# Reading an antibody interface with a DUF5615 protein

The target, a DUF5615 domain-containing protein: MKLLADENVHTGIIRGVRKAGYDIVFVPDIGFAGCDDKTILDYAKKHCLILLSGDKDFGCLIEFGTLWGRGKVILLRYRLINIDRVVKDIIKLLAQEKESFEDATSLIIVLSESGYRIHRQPARKR

The starting antibody Fv: VH: QITLKESGPTLVKPTQTLTLTCTFSGFSFDTSNASISWIRQPPGKALEWLASILYSGDNFYNPSLKSRLTVTKDTSKNQVVLTMTNMDPVDTATYYCARFAERKLDYWGQGTLVTVSS VL: DIQMTQSPSSLSTSVGDRVTITCRASQDIRKYLAWYQQKPGKAPKLLIYDASKLQSGVASRFSGSGSGTDFTFTISSLQPEDVATYFCQQVYGLSWTFGQGTKLEIK

In silico complex, binder last:
Amino acid sequence: MKLLADENVHTGIIRGVRKAGYDIVFVPDIGFAGCDDKTILDYAKKHCLILLSGDKDFGCLIEFGTLWGRGKVILLRYRLINIDRVVKDIIKLLAQEKESFEDATSLIIVLSESGYRIHRQPARKR
Amino acid sequence: QITLKESGPTLVKPTQTLTLTCTFSGFSFDTSNASISWIRQPPGKALEWLASILYSGDNFYNPSLKSRLTVTKDTSKNQVVLTMTNMDPVDTATYYCARFAERKLDYWGQGTLVTVSS
Amino acid sequence: DIQMTQSPSSLSTSVGDRVTITCRASQDIRKYLAWYQQKPGKAPKLLIYDASKLQSGVASRFSGSGSGTDFTFTISSLQPEDVATYFCQQVYGLSWTFGQGTKLEIK
Repeated sequence: MKLLADENVHTGIIRGVRKAGYDIVFVPDIGFAGCDDKTILDYAKKHCLILLSGDKDFGCLIEFGTLWGRGKVILLRYRLINIDRVVKDIIKLLAQEKESFEDATSLIIVLSESGYRIHRQPARKR
Repeated sequence: QITLKESGPTLVKPTQTLTLTCTFSGFSFDTSNASISWIRQPPGKALEWLASILYSGDNFYNPSLKSRLTVTKDTSKNQVVLTMTNMDPVDTATYYCARFAERKLDYWGQGTLVTVSS
Repeated sequence: DIQMTQSPSSLSTSVGDRVTITCRASQDIRKYLAWYQQKPGKAPKLLIYDASKLQSGVASRFSGSGSGTDFTFTISSLQPEDVATYFCQQVYGLSWTFGQGTKLEIK
């Protein structure tokens, strides 16, 4: 599994997830700082990346639904950021839901201090 | 040791197509998440970003020049190629390739002066 | 496009003097700004990134500050080898732009 983290994700989280063995790219590091959410989502879809986002804008969820057909997103909704806790929660989520991420064509997960909830579309028949 | 070097013609006639090659070494696209950017500088003038290409093959162009630019890569040769159509004397400049990584252009080629003249 | 405006366009001063160059962005670019040094006939050399972070191997007399739209580049004590053109670059969004440059000379 490969991840793409938007510019609102703390770099300590990115380093911790990478240290745990996941391939994760930070959007500003590849030159996309300041790009809109549609551009970032399109890049993630094209390259089969799981988008990790700290964006709190509810409009992004609507756009993902409106433009959504093929995408996997983890939305971070923590009130207070404890970097070590967030890293552990992400790693646990990726391990526990490995088959969900592999099987789904699209998947939205909201991760917070209280746990995570999954929104997904049915996988395509093959 | 990271290096980049530009190669191509130094003289081009108006309306011709310019093709420049950036040959790089000392890093790999697939492990560095880097990109290669093309930047030009007319004599005595400001730097102008032209285009970038990521390891992924995704490319981005300066909107004012987009219709004239194509950037491609050949990872087996560690090369990136810039093509610029319909050259004009105002396009006379030193052309650089540079590596973008970690929010910065950290390594630059020496540049190659391209003169567009009859 | 985000316009980057440098000031001054040229500067002539003495060895040992403090040098200050400013860069203004036409919109908020947060910290995504770099400073470069370019000597005649040479490629640009990166000095500062993320507005204030010193690139590895760059002398500590160089520094940068600012965020948002207003940025400052400083040489704490000018050396003879610092004669060059200095320019800023924003790396925000998909269309990068450079300042027009500041030529620095020694009297």

The site centres on target residues Pro28 through Cys35, a stretch of helix and loop that includes acidic Asp29 and hydrophobic Ile30 and Phe32. Helical Tyr43, Lys46 and His47 also take part, as does Glu7 in a loop.

Binder residues are marked HC (heavy chain) or LC (light chain), and unmarked residues are the target's. Numbering runs sequentially along each chain. Every structure and outcome here comes from computation rather than experiment. Each trial edits the best design so far, the incumbent.

## Trial 1: HC F100L

Q: Does HC F100L give better affinity than the starting design has?

A: No, predicted affinity is far poorer. HC Phe100, in CDR-H3, rests against Ile30 and Gly31, whereas the leucine variant cannot be placed reliably on the target. Leucine may be too small to replace the ring's broad face.

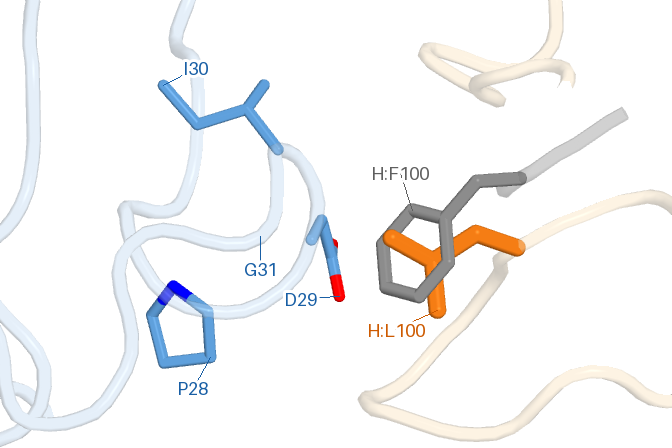
HC F100L, with the old side chain gray, the new one orange, and target Pro28, Asp29, Ile30 and Gly31 blue. In every panel, a dashed line is a polar contact in that particular model; a bond that most other predictions lack is treated as absent in the text.

## Trial 2: HC S56T

Q: Plainly put, does HC S56T help or harm binding?

A: It helps, by prediction, and is carried forward. HC Ser56, in CDR-H2, only grazes Tyr43 and His47, while threonine settles against His47. Its extra methyl group probably supplies the packing, without sacrificing the hydroxyl.

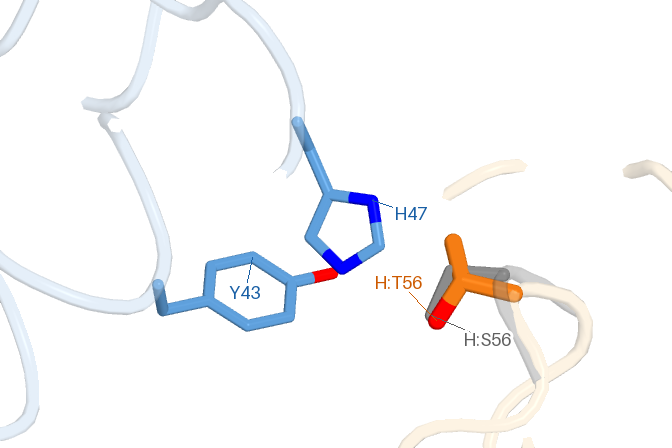
HC S56T beside target Tyr43 and His47.

## Trial 3: HC R103Y

Q: Is HC R103Y better, worse or the same as the incumbent?

A: Far worse in predicted binding. HC Arg103, in CDR-H3, lies against Pro28 and forms a salt bridge with Asp29. Tyrosine yields no dependable binding arrangement, perhaps because a rigid ring fits badly where a flexible chain lay.

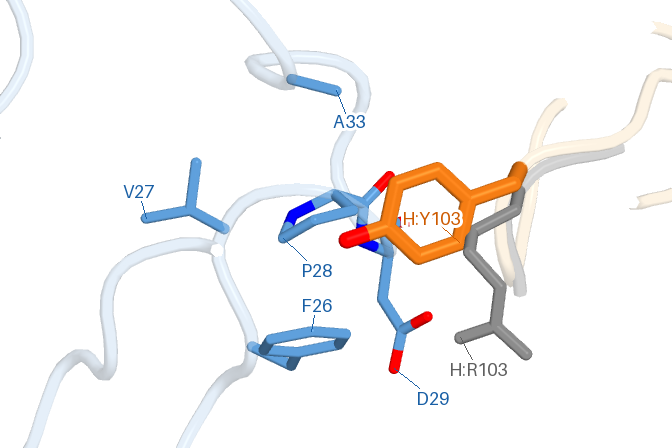
HC R103Y laid onto the incumbent's pose, near target Phe26, Pro28, Asp29 and Ala33.

## Trial 4: HC F60N

Q: Would HC F60N strengthen the binder's grip?

A: Yes, the modelled grip strengthens, and the edit stays. HC Phe60, in CDR-H2, packs against Phe32, which the smaller, polar asparagine scarcely reaches. The contacts do not explain this gain.

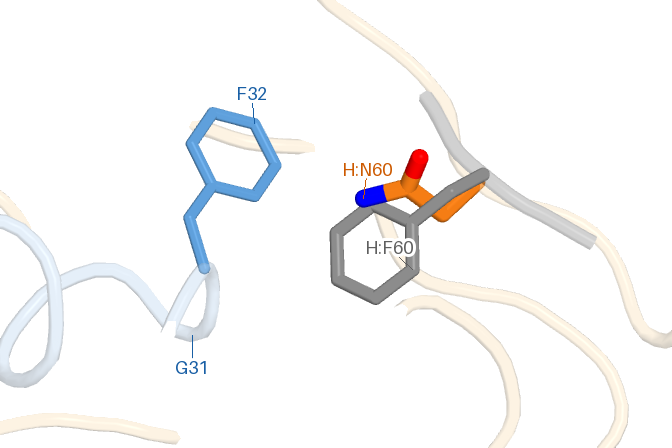
HC F60N beside target Gly31 and Phe32.

## Trial 5: HC L54F

Q: Quickly, does HC L54F make the antibody bind better?

A: No, it is predicted to bind far worse. HC Leu54, in CDR-H2, nestles among Ile30, Phe32 and Tyr43. Phenylalanine keeps the first two but loses Tyr43, suggesting that shape matters in this hydrophobic patch.

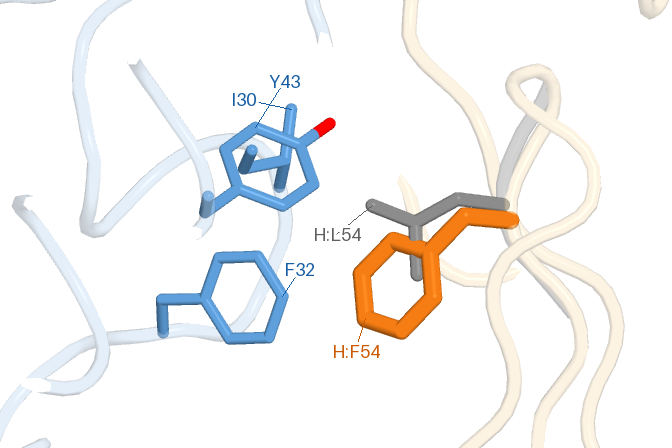
HC L54F among target Ile30, Phe32 and Tyr43.

## Trial 6: LC R30K

Q: What is the binding verdict on LC R30K?

A: Indifferent: no real change is predicted, so the incumbent stands. At this CDR-L1 position, arginine and lysine both form a salt bridge with Glu7. Either positive group seems to serve.

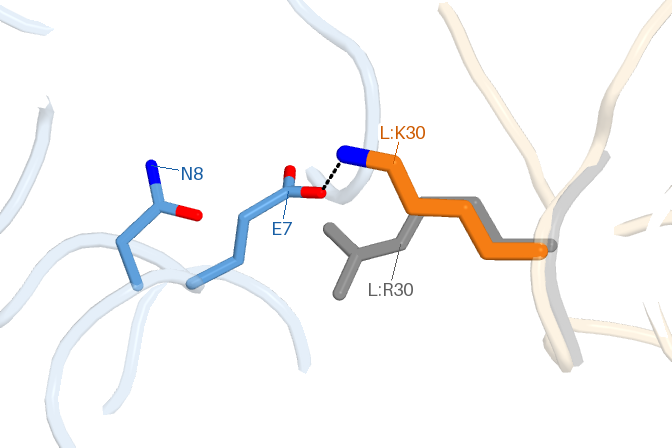
LC R30K beside target Glu7 and Asn8.

## Trial 7: HC L54D

Q: Does HC L54D give better affinity than the incumbent has?

A: No, computed affinity is far poorer. Aspartate trades leucine's packing against Ile30, Phe32 and Tyr43 for a hydrogen bond to Tyr43. Nearby, HC Thr56 gains a hydrogen bond to His47, while HC Asp58 stops packing against it. The new bonds probably cannot repay the cost of putting a charge in a hydrophobic patch.

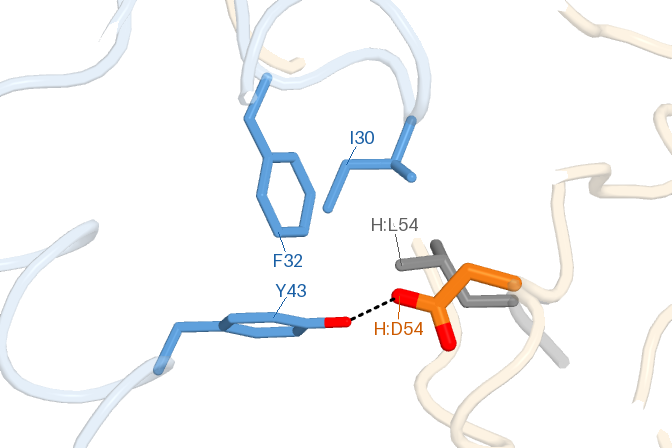
HC L54D among target Ile30, Phe32 and Tyr43.

## Trial 8: HC D58F, HC F100W and LC Y92L

Q: Together, do HC D58F, HC F100W and LC Y92L help or harm?

A: They harm predicted binding. In CDR-H2, HC Phe58 packs against Phe32 and Tyr43 but gives up aspartate's salt bridge to Lys46 and its hydrogen bond and packing with His47. HC Trp100 still covers Ile30 and Gly31 and adds a hydrogen bond to the Asp29 backbone. LC Leu92, in CDR-L3, retains Ala33 and Gly34.

Elsewhere, HC Thr56 gains a hydrogen bond to Tyr43, and HC Glu102 loses its backbone bond to Asp29. The missing salt bridge is a suspect, but this trial cannot assign blame to any one edit.

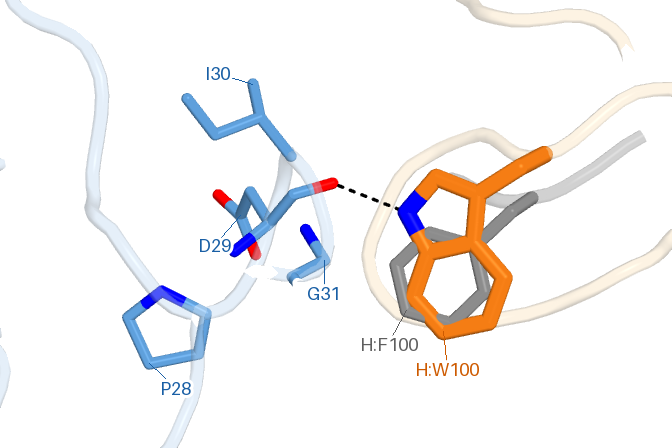
HC F100W beside target Pro28, Asp29, Ile30 and Gly31.

## Trial 9: HC D58M

Q: Is the HC D58M variant better, worse or the same for binding?

A: Far worse, as modelled. HC Asp58 engages Tyr43, Lys46 and His47, but with methionine no trustworthy pose emerges. The likely cause is losing the carboxylate that pairs with Lys46 and hydrogen-bonds to His47.

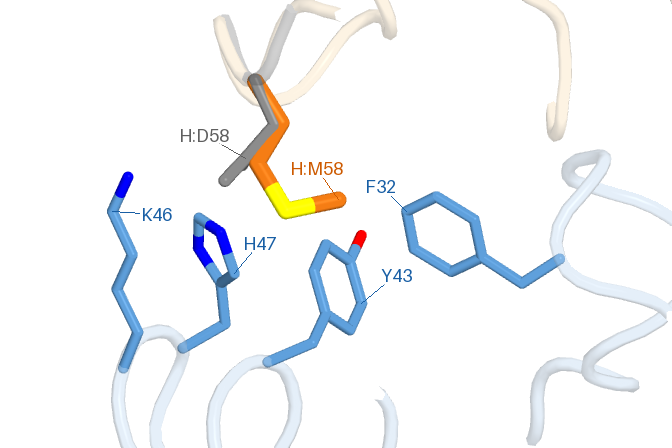
HC D58M laid onto the incumbent's pose, near target Phe32, Tyr43, Lys46 and His47.

## Trial 10: HC R103I

Q: Would HC R103I tighten the hold on the target?

A: No, predicted binding stays roughly where it was, and arginine remains. Isoleucine loses the salt bridge but packs against both Pro28 and Asp29. HC Phe100 gains contact with Asp29, while HC Glu102 loses its backbone bond there and LC Tyr92 loses Ala33. Nonpolar packing may offset the losses.

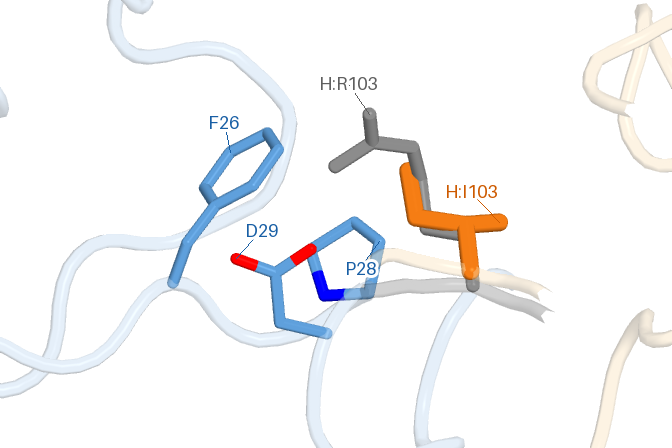
HC R103I beside target Phe26, Pro28 and Asp29.

## Trial 11: HC E102N

Q: In brief, does HC E102N improve binding?

A: No, computed binding stays about the same, and the edit is set aside. This CDR-H3 residue hydrogen-bonds to Asp29 backbone to backbone, both before and after, which probably explains why the swap matters little.

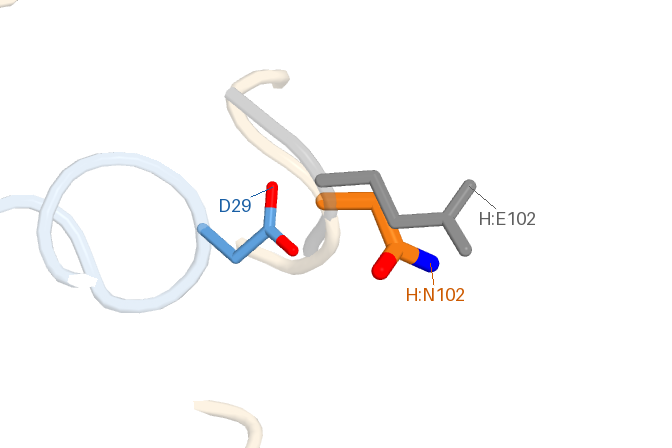
HC E102N beside target Asp29.

## Trial 12: LC R30K, LC K31G and LC K53T

Q: What is the verdict on combining LC R30K, LC K31G and LC K53T?

A: Favorable: predicted binding is stronger, and all three join the incumbent. LC Lys30 preserves the salt bridge to Glu7. LC positions 31 (CDR-L1) and 53 (CDR-L2) make no lasting target contact before or after. Since LC R30K alone was neutral, the other edits or the combination presumably matter, perhaps through charge or loop flexibility. The contacts leave the cause open.

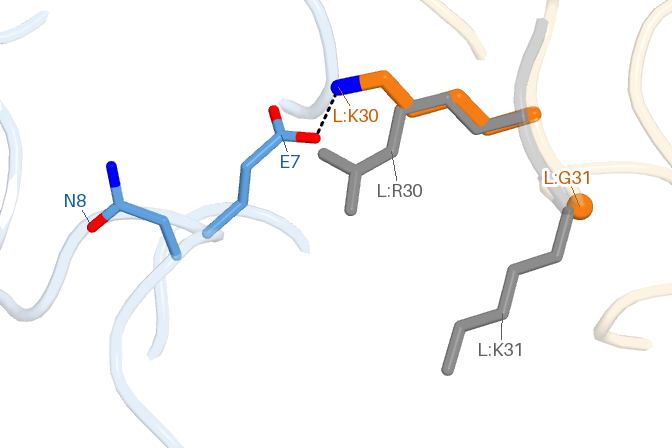
LC R30K and LC K31G with target Glu7 and Asn8.

## Trial 13: HC D58F

Q: Does HC D58F alone give better affinity than the incumbent has?

A: No, expected affinity is poorer. The ring again lies against Phe32 and Tyr43, and HC Thr56 gains a hydrogen bond to Tyr43. These apparently fail to replace aspartate's bonds to Lys46 and His47, so this edit may also account for the loss in trial 8.

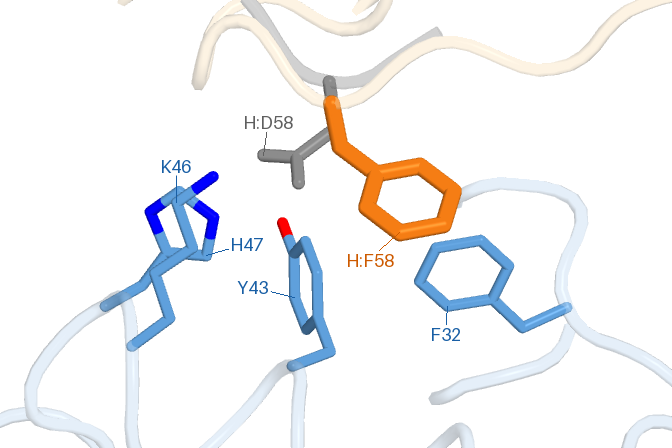
HC D58F among target Phe32, Tyr43, Lys46 and His47.

## Trial 14: LC Y92F

Q: Does LC Y92F help or harm binding?

A: Neither, really, in the prediction, so tyrosine stays. LC Tyr92 touches Ala33 and Gly34, while phenylalanine keeps only Gly34. The hydroxyl appears to contribute little.

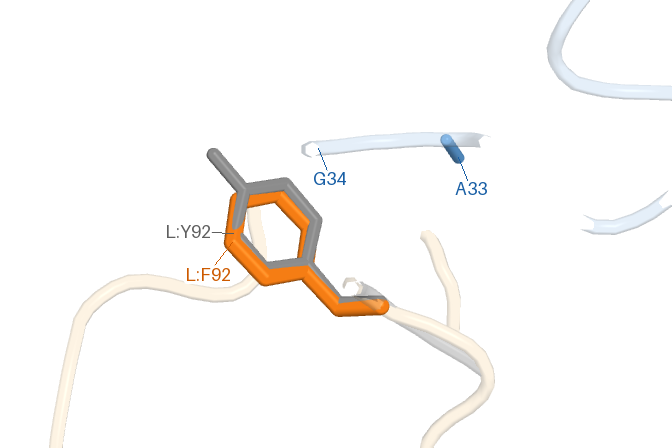
LC Y92F beside target Ala33 and Gly34.

## Trial 15: HC R103N

Q: Does HC R103N leave binding better, worse or the same?

A: Worse, by computation. Asparagine keeps arginine's contact with Pro28 but loses the salt bridge to Asp29. Short and polar, it probably lacks the nonpolar surface with which isoleucine could compensate.

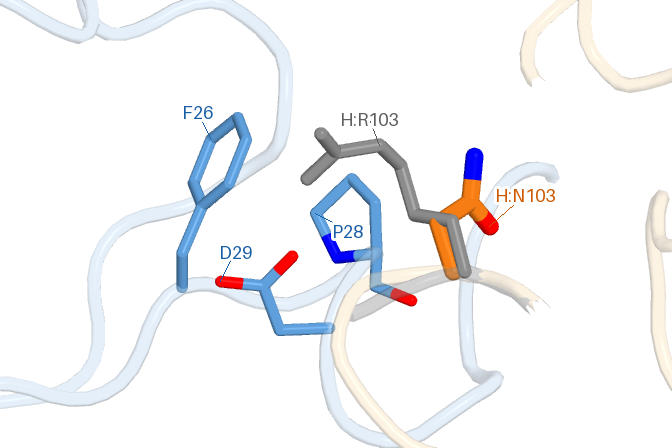
HC R103N beside target Phe26, Pro28 and Asp29.

## Trial 16: HC R103H

Q: Would HC R103H strengthen the grip?

A: No, it weakens the predicted grip. Histidine packs against Pro28 and Asp29 and replaces the salt bridge with a hydrogen bond to Asp29. Despite those contacts, a polar ring seems less suitable here than an aliphatic chain.

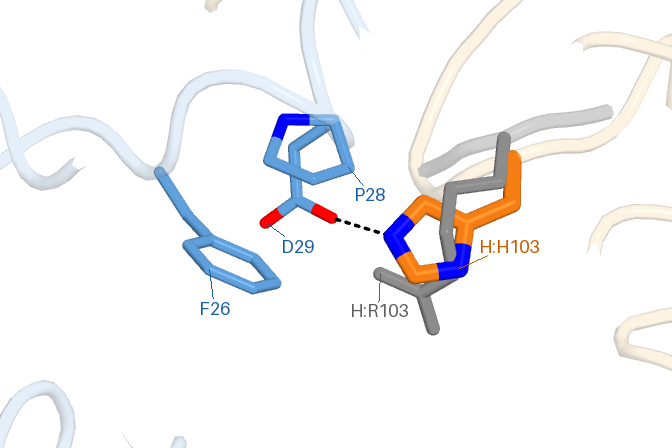
HC R103H beside target Phe26, Pro28 and Asp29.

## Trial 17: HC R103K

Q: A quick one: does HC R103K make the antibody bind better?

A: No, modelled binding stays about the same, and arginine is kept. Lysine lies against Phe26 and Pro28 without bridging to Asp29. As with isoleucine, aliphatic packing seems able to stand in for the charge pair.

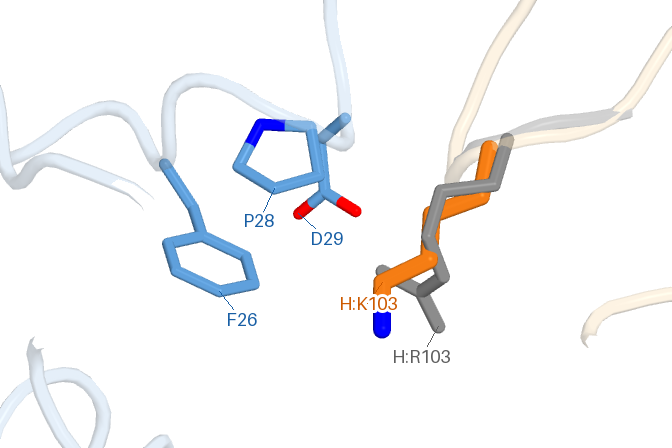
HC R103K beside target Phe26, Pro28 and Asp29.

## The final design

The best design overall: VH: QITLKESGPTLVKPTQTLTLTCTFSGFSFDTSNASISWIRQPPGKALEWLASILYTGDNNYNPSLKSRLTVTKDTSKNQVVLTMTNMDPVDTATYYCARFAERKLDYWGQGTLVTVSS VL: DIQMTQSPSSLSTSVGDRVTITCRASQDIKGYLAWYQQKPGKAPKLLIYDASTLQSGVASRFSGSGSGTDFTFTISSLQPEDVATYFCQQVYGLSWTFGQGTKLEIK

It carries HC S56T, HC F60N, LC R30K, LC K31G and LC K53T. It is predicted to bind far better than the start, with moderate confidence in the modelled interface.

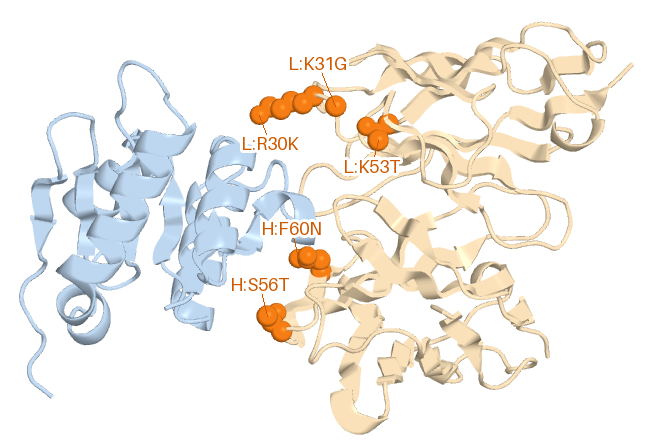
The final complex, with the target pale blue, the binder pale orange, and side chains that differ from the start as orange spheres.

## What this target wants

The predictions favor a closely fitted hydrophobic centre: HC Leu54 among Ile30, Phe32 and Tyr43, and aromatic HC Phe100 over Ile30 and Gly31. Beside it, they favor acidic HC Asp58 facing Lys46 and His47, HC Thr56 against His47, and asparagine over phenylalanine at HC position 60. HC position 103 does best with aliphatic surface against Pro28, whether from arginine, lysine or isoleucine. HC position 102 bonds through its backbone and accepts glutamate or asparagine.

Either arginine or lysine at LC position 30 pairs with Glu7, and tyrosine or phenylalanine suits LC position 92. LC Gly31 and LC Thr53 are supported only as a set with LC Lys30. LC Tyr32, LC Gly93, LC Leu94 and LC Trp96 also contact the central stretch, though their preferences are untested.

The predictions argue against phenylalanine or aspartate at HC position 54, hydrophobic replacements for HC Asp58, leucine at HC position 100, and tyrosine, histidine or asparagine at HC position 103.